Biochemist: The surface this antibody Fv covers is a patch of loops and strands on a bacterial cupin. Numbering runs sequentially along each chain, with no antibody scheme.

The target is: MVRAEELRWEDCSAALPRGPKCATLEGDRTVANVPFTYRLKIPDGYHIPPHVHPADGHLTVITGTLNIGWGDKFDVKATKPMPAGSFIVIPRGARHFYWTQGETIVQSHGIGPWGVTYVNPADDPRKR

The starting binder is: VH: QITLKESGPTLVKPTQTLTLTCTVSGFSLDIYQVHWIRQPPGKALEWLGVIWLNGGTTYNAAFMSRLTITKDNSKNQVVLTMNNMDPVDTATYYCARYTFGWDLNSYWGQGTLVTVSS VL: DIQMTQSPSSLSASVGDRVTITCKASQDIDDRLAWYQQKPGKAPKLLIYDAKNLQTGVPDRFSGSGYGTDFTFTISSLQPEDIATYFCQQLLSYPNTFGQGTKLEIK

Here is the predicted structure of the unmutated complex.
Amino acid sequence: MVRAEELRWEDCSAALPRGPKCATLEGDRTVANVPFTYRLKIPDGYHIPPHVHPADGHLTVITGTLNIGWGDKFDVKATKPMPAGSFIVIPRGARHFYWTQGETIVQSHGIGPWGVTYVNPADDPRKR
Amino acid sequence: QITLKESGPTLVKPTQTLTLTCTVSGFSLDIYQVHWIRQPPGKALEWLGVIWLNGGTTYNAAFMSRLTITKDNSKNQVVLTMNNMDPVDTATYYCARYTFGWDLNSYWGQGTLVTVSS
Amino acid sequence: DIQMTQSPSSLSASVGDRVTITCKASQDIDDRLAWYQQKPGKAPKLLIYDAKNLQTGVPDRFSGSGYGTDFTFTISSLQPEDIATYFCQQLLSYPNTFGQGTKLEIK
């Protein structure tokens, strides 16, 4: 059992543009075939360009609003809002992007390994 | 090069409406939100409001009854409108893009002093 | 609204001195705090983001620390070009409130 006040927030991996904090609830998302659950605390006005994951992502919005869209190009008009309480499955390999209104907390769970690969390699913050 | 620049009148009479334009360059208003902040002479900075990527807004409750922020993404412009100006609204007005994600810098316009007097 | 209480309001120090400025938030803001330098007639310049991270191109004599409600900004060895007003801003929630500022002068 993990109470919200017991979460240990740390900077998320370098795979994401700087800003989000991450807290692990279950498992290790880098390990293959192991269940993981973690939360992201995403700053207001954060955006991430199109990318994919190597596993299905099961996302629940805890606070704030996550605006998500699909495809190869970031397009704010193609995004749909996910306010607190919303749930979505992002299929493995699905090309998606998102941006936030207000500080946004999202819970993600799945089966590892987790990762981020950008549709445009120039968008990769690790290569900057 | 990322820049923001405020333009508009420097003198406004009490009860008049202030309109300021923030012209941005080097980034897209489709991707980044823009904030308005003011600083009365010798006083603290006051956050006024924000306009998000999709044109949605949130205002400081102290100003929301007379404050409107709009934008035109094709013209790279964000517009502040403040009704019923009073001498206490004399301040330097700034537009700014806060750093998140890709660019960790904070970008502010140079500011424009607006004096409200008879 | 989250209020930011900054101390001191003014400070006079000599070149080479260590300078410390504090901000206290009225509620927990985690590390969502920025420190700015503002010179007369100029726009604010970001020095520190997320309480402790030095912005690119900012000299390493500037530093920040804290979490929750209590935050500290330090200049390890004051230089003549550091004459400015310094202030904090919380970035957790709207309105993104500012401290009242600390006017720093060199003797």
């Amino acid at each position: 059992m993990v109470r919200a006040e017991e979460l240990r927030w740390e900077d998320c991996s370098a795979a994401l543009p700087r800003g989000p904090k991450c807290a692990t609830l279950e498992g290790d998302r880098t390990v293959a075939n192991v269940p993981f659950t973690y939360r992201l605390k995403i700053p207001d006005g954060y955006h991430i360009p199109p990318h994919v994951h190597p596993a299905d992502g099961h996302l629940t919005v805890i606070t704030g609003t996550l605006n998500i869209g699909w495809g190869d190009k970031f397009d704010v008009k193609a995004t749909k809002p996910m306010p607190a309480g919303s749930f979505i499955v992002i299929p493995r390999g699905a090309r998606h992007f998102y941006w936030t209104q207000g500080e946004t907390i999202v819970q993600s769970h799945g089966i590892g390994p987790w990762g981020v690969t950008y549709v445009n390699p120039a968008d990769d913050p690790r290569k900057r | 090069q990322i820049t923001l620049k405020e333009s508009g009148p420097t003198l406004v009479k009490p009860t008049q409406t202030l309109t300021l334009t923030c012209t941005v360059s080097g980034f897209s208003l489709d991707i980044y939100q823009v904030h308005w902040i003011r600083q009365p002479p010798g006083k603290a900075l006051e956050w006024l409001g924000v306009i998000w990527l999709n044109g949605g807004t949130t205002y400081n409750a102290a100003f929301m009854s007379r404050l409107t922020i709009t934008k035109d993404n094709s013209k790279n412009q964000v517009v502040l409108t403040m009704n019923n100006m009073d001498p206490v609204d004399t301040a330097t007005y700034y537009c700014a893009r806060y750093t998140f994600g890709w660019d960790l810098n904070s970008y502010w316009g140079q500011g424009t002093l607006v004096t409200v007097s008879s | 609204d989250i209020q930011m209480t900054q101390s001191p309001s003014s400070l006079s120090a000599s070149v080479g001195d260590r300078v410390t400025i504090t901000c206290k938030a009225s509620q927990d803001i985690d590390d969502r705090l920025a420190w700015y330098q503002q010179k007369p007639g100029k726009a604010p310049k970001l020095l520190i983001y997320d309480a402790k991270n030095l912005q690119t191109g900012v000299p390493d004599r500037f530093s920040g620390s804290g979490y929750g409600t209590d935050f500290t900004f330090t200049i390890s060895s004051l230089q003549p070009e550091d004459i400015a007003t310094y202030f904090c801003q919380q970035l957790l929630s709207y309105p993104n409130t500012f401290g009242q500022g600390t006017k720093l002068e060199i003797k």

Structural biologist: All structures and binding effects here are computed; none are measured. Binder residues are marked heavy or light, and unmarked residues are the target's. Each round modifies the incumbent, the best design so far, and is compared with it.

Biochemist: How does heavy Q33->S/light D30->Q alter the interaction?

Structural biologist: The predicted interaction is greatly diminished. Heavy Q33 hydrogen-bonds to D44, and light D30 forms a salt bridge with K41. The variant has no reliable placement on the target. Serine may be too short, and glutamine lacks the charge, but their effects cannot be separated.

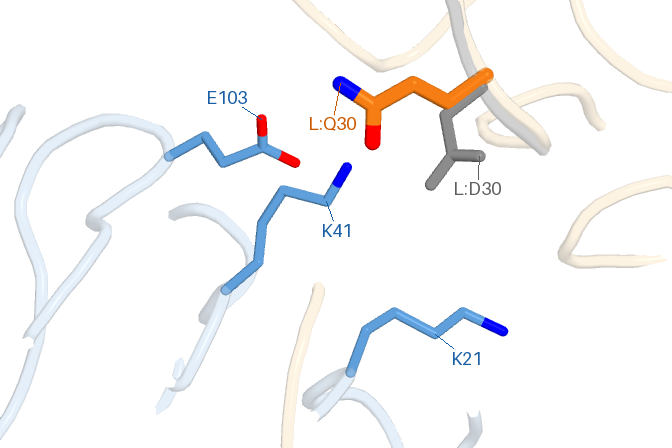
Light D30->Q is overlaid on the earlier pose, with the old side chain gray, the new one orange, and target K21, K41 and E103 blue. These views use one predicted model apiece and draw its polar contacts as dashes; the text counts only contacts that most of the models share.

Biochemist: With light D50->Q, would the complex be more or less stable?

Structural biologist: Far less stable, as modelled. Light D50 forms a salt bridge with R18, and with glutamine there no convincing complex emerges. An amide can still hydrogen-bond, so the missing negative charge probably matters.

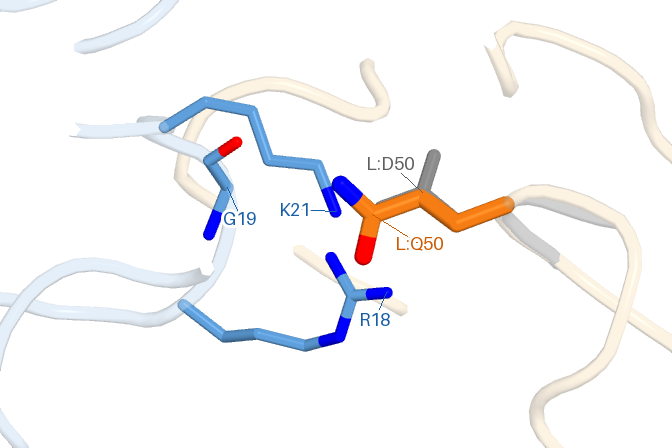
Light D50->Q is overlaid on the earlier pose beside target R18, G19 and K21.

Biochemist: Does light D31->E/light L92->N bind more tightly than the incumbent?

Structural biologist: No, it is predicted to bind much less tightly. Light D31 pairs with K21, and light L92 grazes E103; their replacements' contacts are uncertain. Glutamate keeps the charge but reaches farther, which might spoil the pairing, though asparagine could equally be responsible.

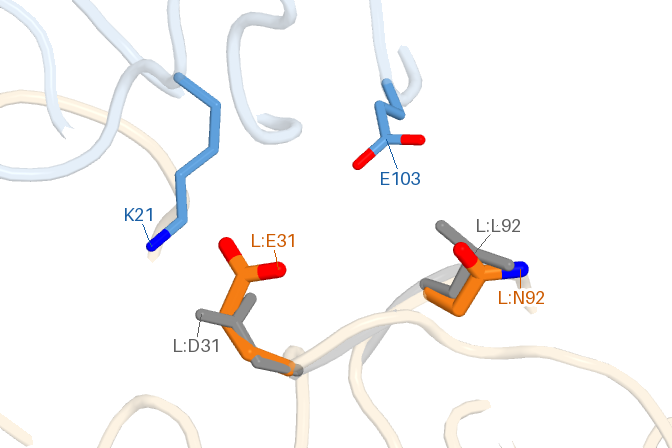
Light D31->E/light L92->N is overlaid on the earlier pose near target K21 and E103.

Biochemist: Can I order light L92->F without worrying about losing binding?

Structural biologist: No, expect binding to drop sharply. Leucine only brushes E103, and the variant cannot be placed reliably. A rigid aromatic ring may fit poorly beside that carboxylate, but so slight a contact hardly explains the loss.

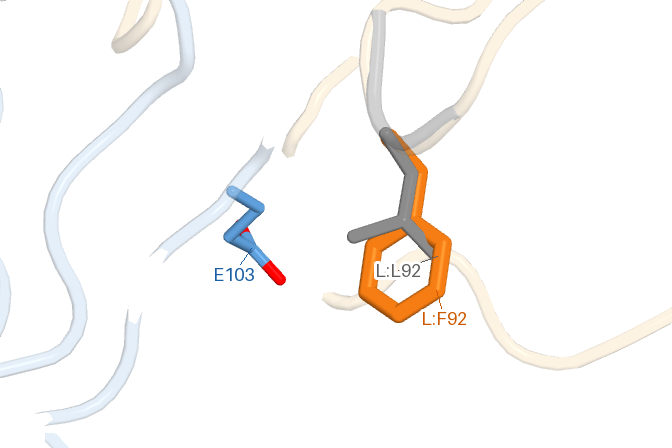
Light L92->F is overlaid on the earlier pose beside target E103.

Biochemist: Does heavy G101->D lose or gain affinity?

Structural biologist: It loses a great deal of predicted affinity. This CDR-H3 glycine makes a backbone-to-backbone hydrogen bond with R18, while the variant's docking is unresolved. Such a close approach may leave no room for a side chain, even one complementing arginine's charge.

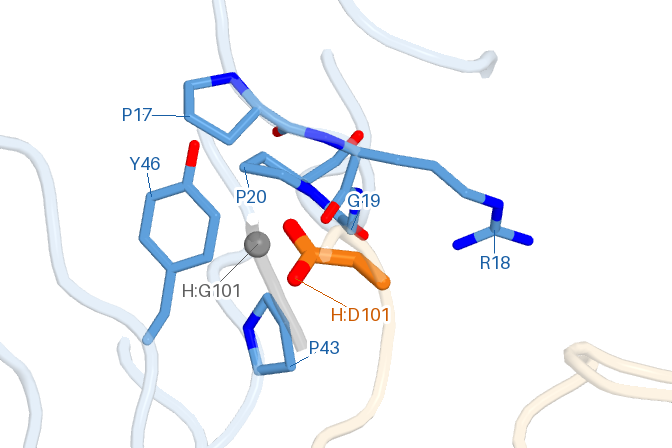
Heavy G101->D is overlaid on the earlier pose near target P17, R18, G19 and Y46.

Biochemist: What does heavy L104->P do to the interaction?

Structural biologist: It enhances the predicted interaction, giving a new incumbent. Leucine rests against R18, whereas proline has no consistent target contact here. The backbone bond to R18 passes from heavy G101 to heavy W102, which leaves D123 and P125. Heavy D30 now meets V76, and heavy N54 hydrogen-bonds to Q101. Proline restricts the backbone, so it may help by shaping CDR-H3.

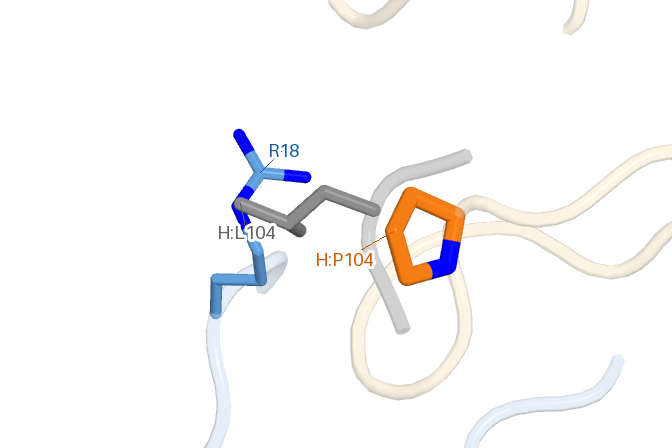
Heavy L104->P is shown with target R18.

Biochemist: If heavy I31->H/heavy W52->T went in, would the complex be more or less stable?

Structural biologist: Much less stable, by prediction. Heavy I31 touches F74, while heavy W52, in CDR-H2, hydrogen-bonds to D44 and lies against W99 and Q101. The variant finds no clear docking position. Losing the broad indole is a plausible cause, although histidine may contribute.

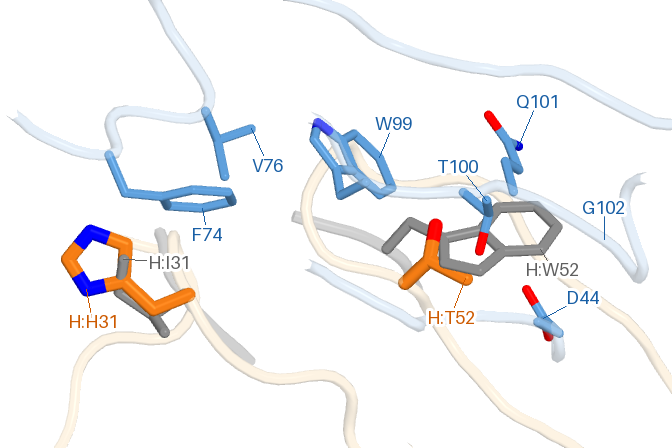
Heavy I31->H/heavy W52->T is shown with target D44, F74, W99 and Q101.

Biochemist: Does light R32->H bind more tightly than the incumbent?

Structural biologist: No, far less tightly in the prediction. Both side chains hydrogen-bond to the G19 backbone and touch P43, and histidine avoids arginine's like-charge approach to K21. Elsewhere, CDR-H3 gains contacts, but CDR-H1 loses those with D44, F74 and V76. The cost may come from that wider shift.

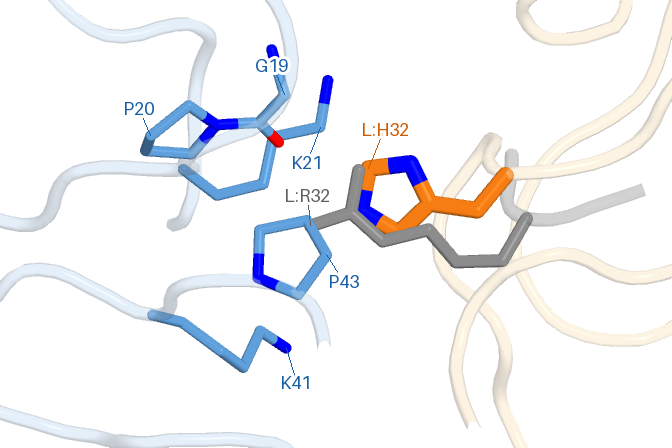
Light R32->H is shown with target G19, K21 and P43.

Biochemist: Can I order heavy W52->V and count on keeping binding?

Structural biologist: No, predicted binding falls steeply, and no dependable arrangement remains. Valine is hydrophobic, but it cannot donate tryptophan's hydrogen bond to D44 and is probably too small to span W99 and Q101. Here the loss traces to this position alone.

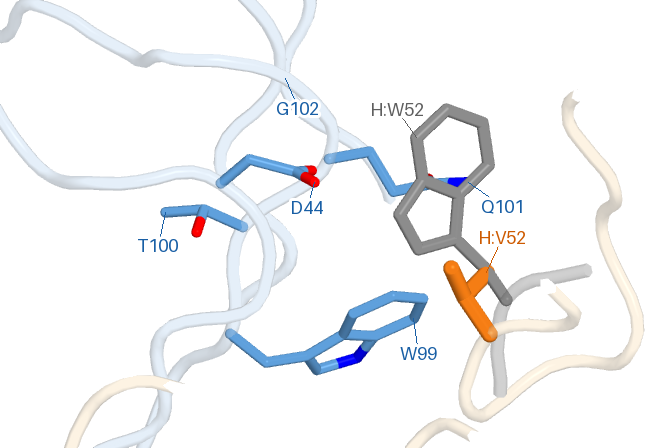
Heavy W52->V is shown with target D44, W99 and Q101.

Biochemist: Does light D50->Q lose or gain affinity now that the incumbent carries heavy P104?

Structural biologist: It again loses heavily in computed affinity. The incumbent retains the salt bridge to R18, and the glutamine variant cannot be positioned with confidence. The proline apparently does not relieve the need for that charge.

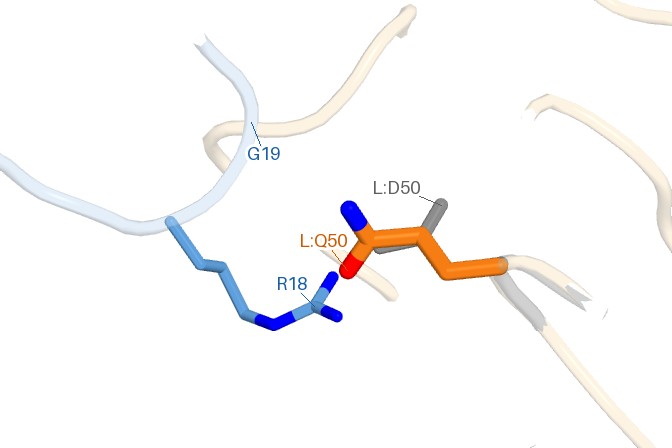
Light D50->Q is overlaid on the earlier pose near target R18 and G19.

Biochemist: How does heavy F100->Y/light L92->Y change the interaction?

Structural biologist: The modelled interaction is much diminished. Heavy F100 skims P43 and D44, and light L92 rests on E103; where the tyrosines would sit is unclear. The earlier phenylalanine result suggests that light 92 tolerates rings poorly, but the added hydroxyl at heavy 100 may also hurt.

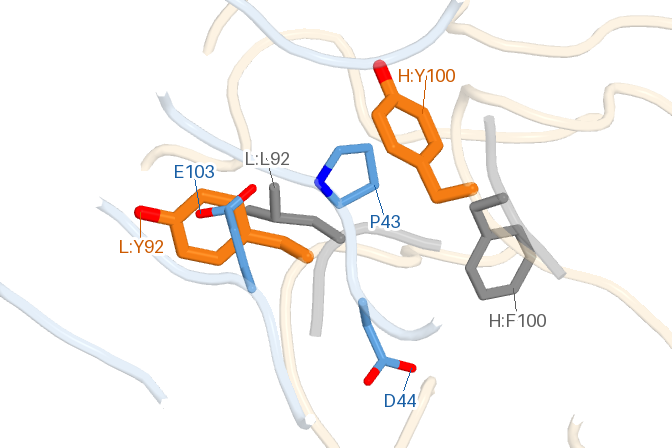
Heavy F100->Y/light L92->Y is shown with target P43, D44 and E103.

Biochemist: Would heavy I31->M/light R32->L make the complex more or less stable?

Structural biologist: Far less stable, according to the prediction, with no trustworthy geometry. In the incumbent, heavy I31 touches F74 and light R32 hydrogen-bonds to the G19 backbone. Leucine's side chain cannot make that bond, yet histidine keeps it and also fares badly, so arginine's reach or charge may matter. Methionine's share is unknown.

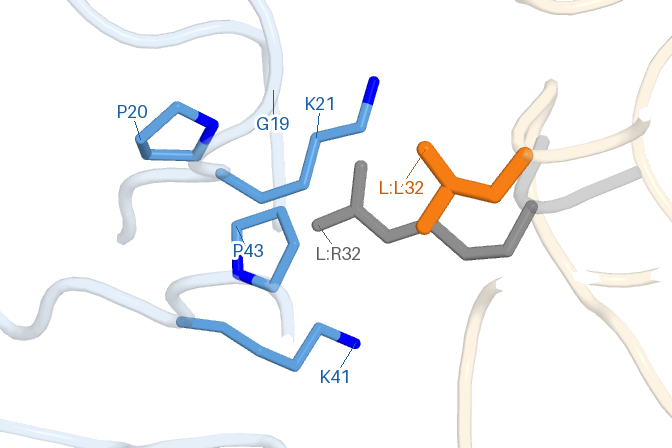
Light R32->L is shown with target G19, K21 and P43.

Biochemist: Does light D50->W bind more tightly than the incumbent?

Structural biologist: No, it is expected to bind far more weakly. A bulky neutral ring replaces the salt-bridge partner of R18, and no credible complex results. Tryptophan can stack against arginine, but this and the glutamine results suggest that the site prefers a small acid.

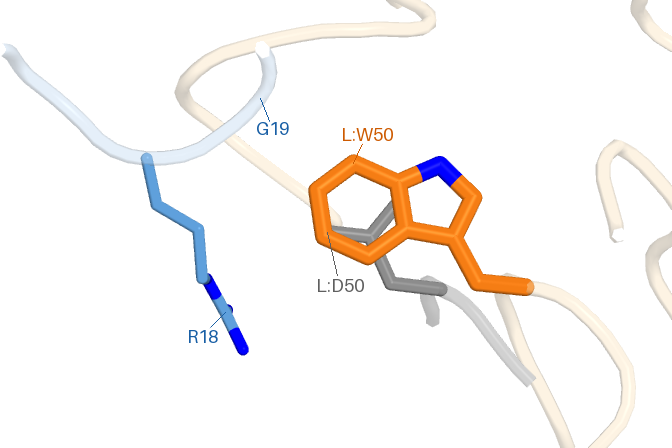
Light D50->W is shown with target R18 and G19.

Biochemist: Can I order heavy T99->N/light L92->K without risking binding?

Structural biologist: On the prediction, yes: binding should improve, and this becomes the incumbent. Heavy T99 only grazes G45, whereas asparagine hydrogen-bonds to the D44 backbone. Lysine turns simple packing against E103 into a salt bridge, despite the positive K41 nearby. Elsewhere, heavy I31 leaves F74 and heavy N54 loses its bond to Q101. The new charge pair plausibly helps, but neither substitution is tested alone.

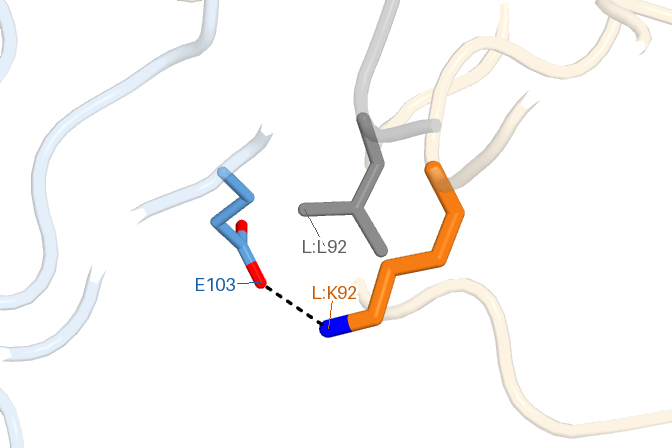
Light L92->K is shown with target E103.

Biochemist: Does heavy N99->T/heavy W102->Y lose or gain affinity?

Structural biologist: It gains a great deal of predicted affinity and takes over as incumbent. The restored threonine hydrogen-bonds to the backbone of G45 instead of D44. Heavy W102 has been lying along P43, G45, Y46 and H47. Tyrosine settles among P17, P49, D123, P125 and R128, where tryptophan sits in the starting design, and adds a hydrogen bond to the D123 backbone. Heavy G101 also regains its bond to R18. A ring with a polar tip may suit that pocket, though threonine could share the credit.

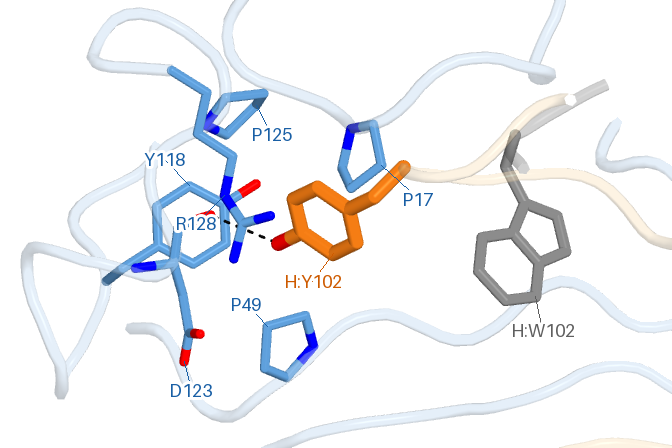
Heavy W102->Y is shown near target P17, P49, D123, P125 and R128, with the old binder overlaid on the new pose.

Biochemist: How does heavy D30->T/heavy F100->G affect the interaction?

Structural biologist: The computed interaction is greatly diminished. Heavy 30 hardly touches the target either way. Glycine gives up the ring's packing against G19 and P43 for a backbone bond to D44, while heavy G101 loses its bond to R18 and heavy Y102 leaves P49. The ring may brace the loop, though this pair does not isolate it.

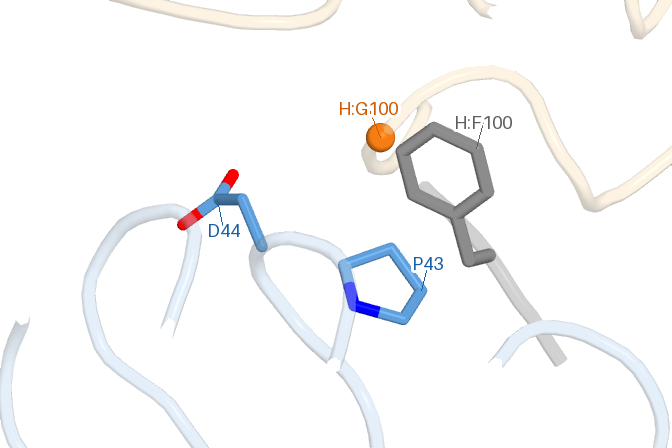
Heavy F100->G is shown near target P43 and D44, with the old binder overlaid on the new pose.

Biochemist: With heavy W52->H/heavy Y102->Q, would the complex be more or less stable?

Structural biologist: Less stable, as modelled. Histidine still meets W99 and Q101 but drops the hydrogen bond to D44. Glutamine keeps P17 but leaves the rest of the pocket, touching Y46 and hydrogen-bonding to H47. These new contacts apparently fail to offset the combined losses.

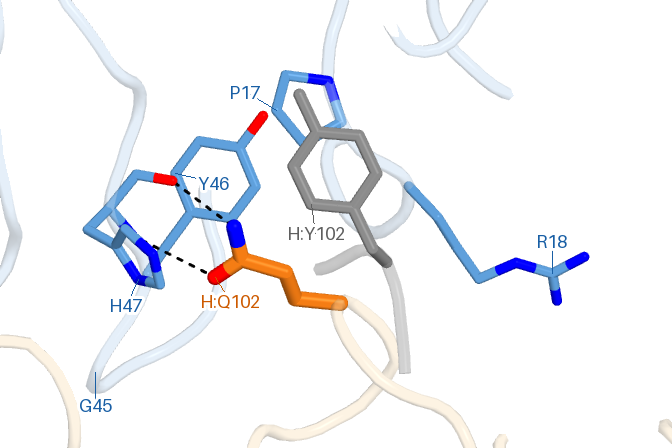
Heavy Y102->Q is shown near target P17, Y46 and H47, with the old binder overlaid on the new pose.

Biochemist: Which design ranks highest overall?

Structural biologist: The one carrying heavy W102->Y/heavy L104->P/light L92->K. It is predicted to bind far better than the start, with a confidently modelled interface.

Its sequence is: VH: QITLKESGPTLVKPTQTLTLTCTVSGFSLDIYQVHWIRQPPGKALEWLGVIWLNGGTTYNAAFMSRLTITKDNSKNQVVLTMNNMDPVDTATYYCARYTFGYDPNSYWGQGTLVTVSS VL: DIQMTQSPSSLSASVGDRVTITCKASQDIDDRLAWYQQKPGKAPKLLIYDAKNLQTGVPDRFSGSGYGTDFTFTISSLQPEDIATYFCQQLKSYPNTFGQGTKLEIK

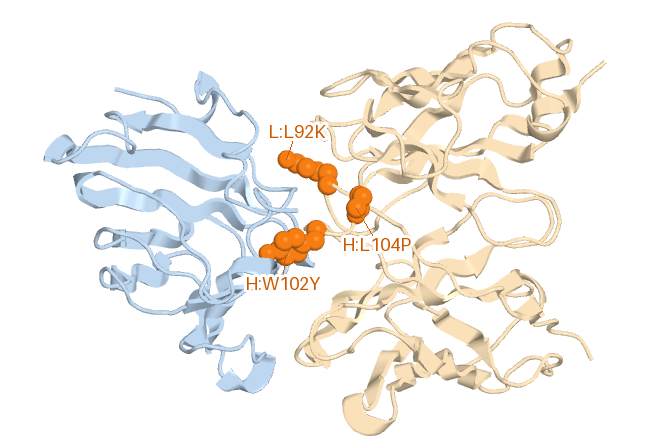
The final complex shows the target in pale blue, the binder in pale orange, and side chains differing from the start as orange spheres.

Biochemist: What does this target want from a binder?

Structural biologist: On the light chain, the predictions favor complementary charges. The clearest case is light D50 against R18. Light D30 facing K41, light D31 facing K21 and light K92 facing E103 fit the pattern, though only paired substitutions support them. Light R32 is favored beside G19 and P43.

On the heavy chain, they favor aromatic packing combined with hydrogen bonds: heavy W52 across W99 and Q101, joining heavy Q33 in bonding to D44, heavy F100 over G19 and P43, and heavy Y102 in the proline-lined pocket. CDR-H3 shape also seems important, with heavy G101 close to the R18 backbone and heavy P104 resting against R18 in the final complex.

They argue against neutralizing light D50, replacing light R32, shrinking heavy W52, putting aspartate at heavy 101, or placing an aromatic ring at light 92.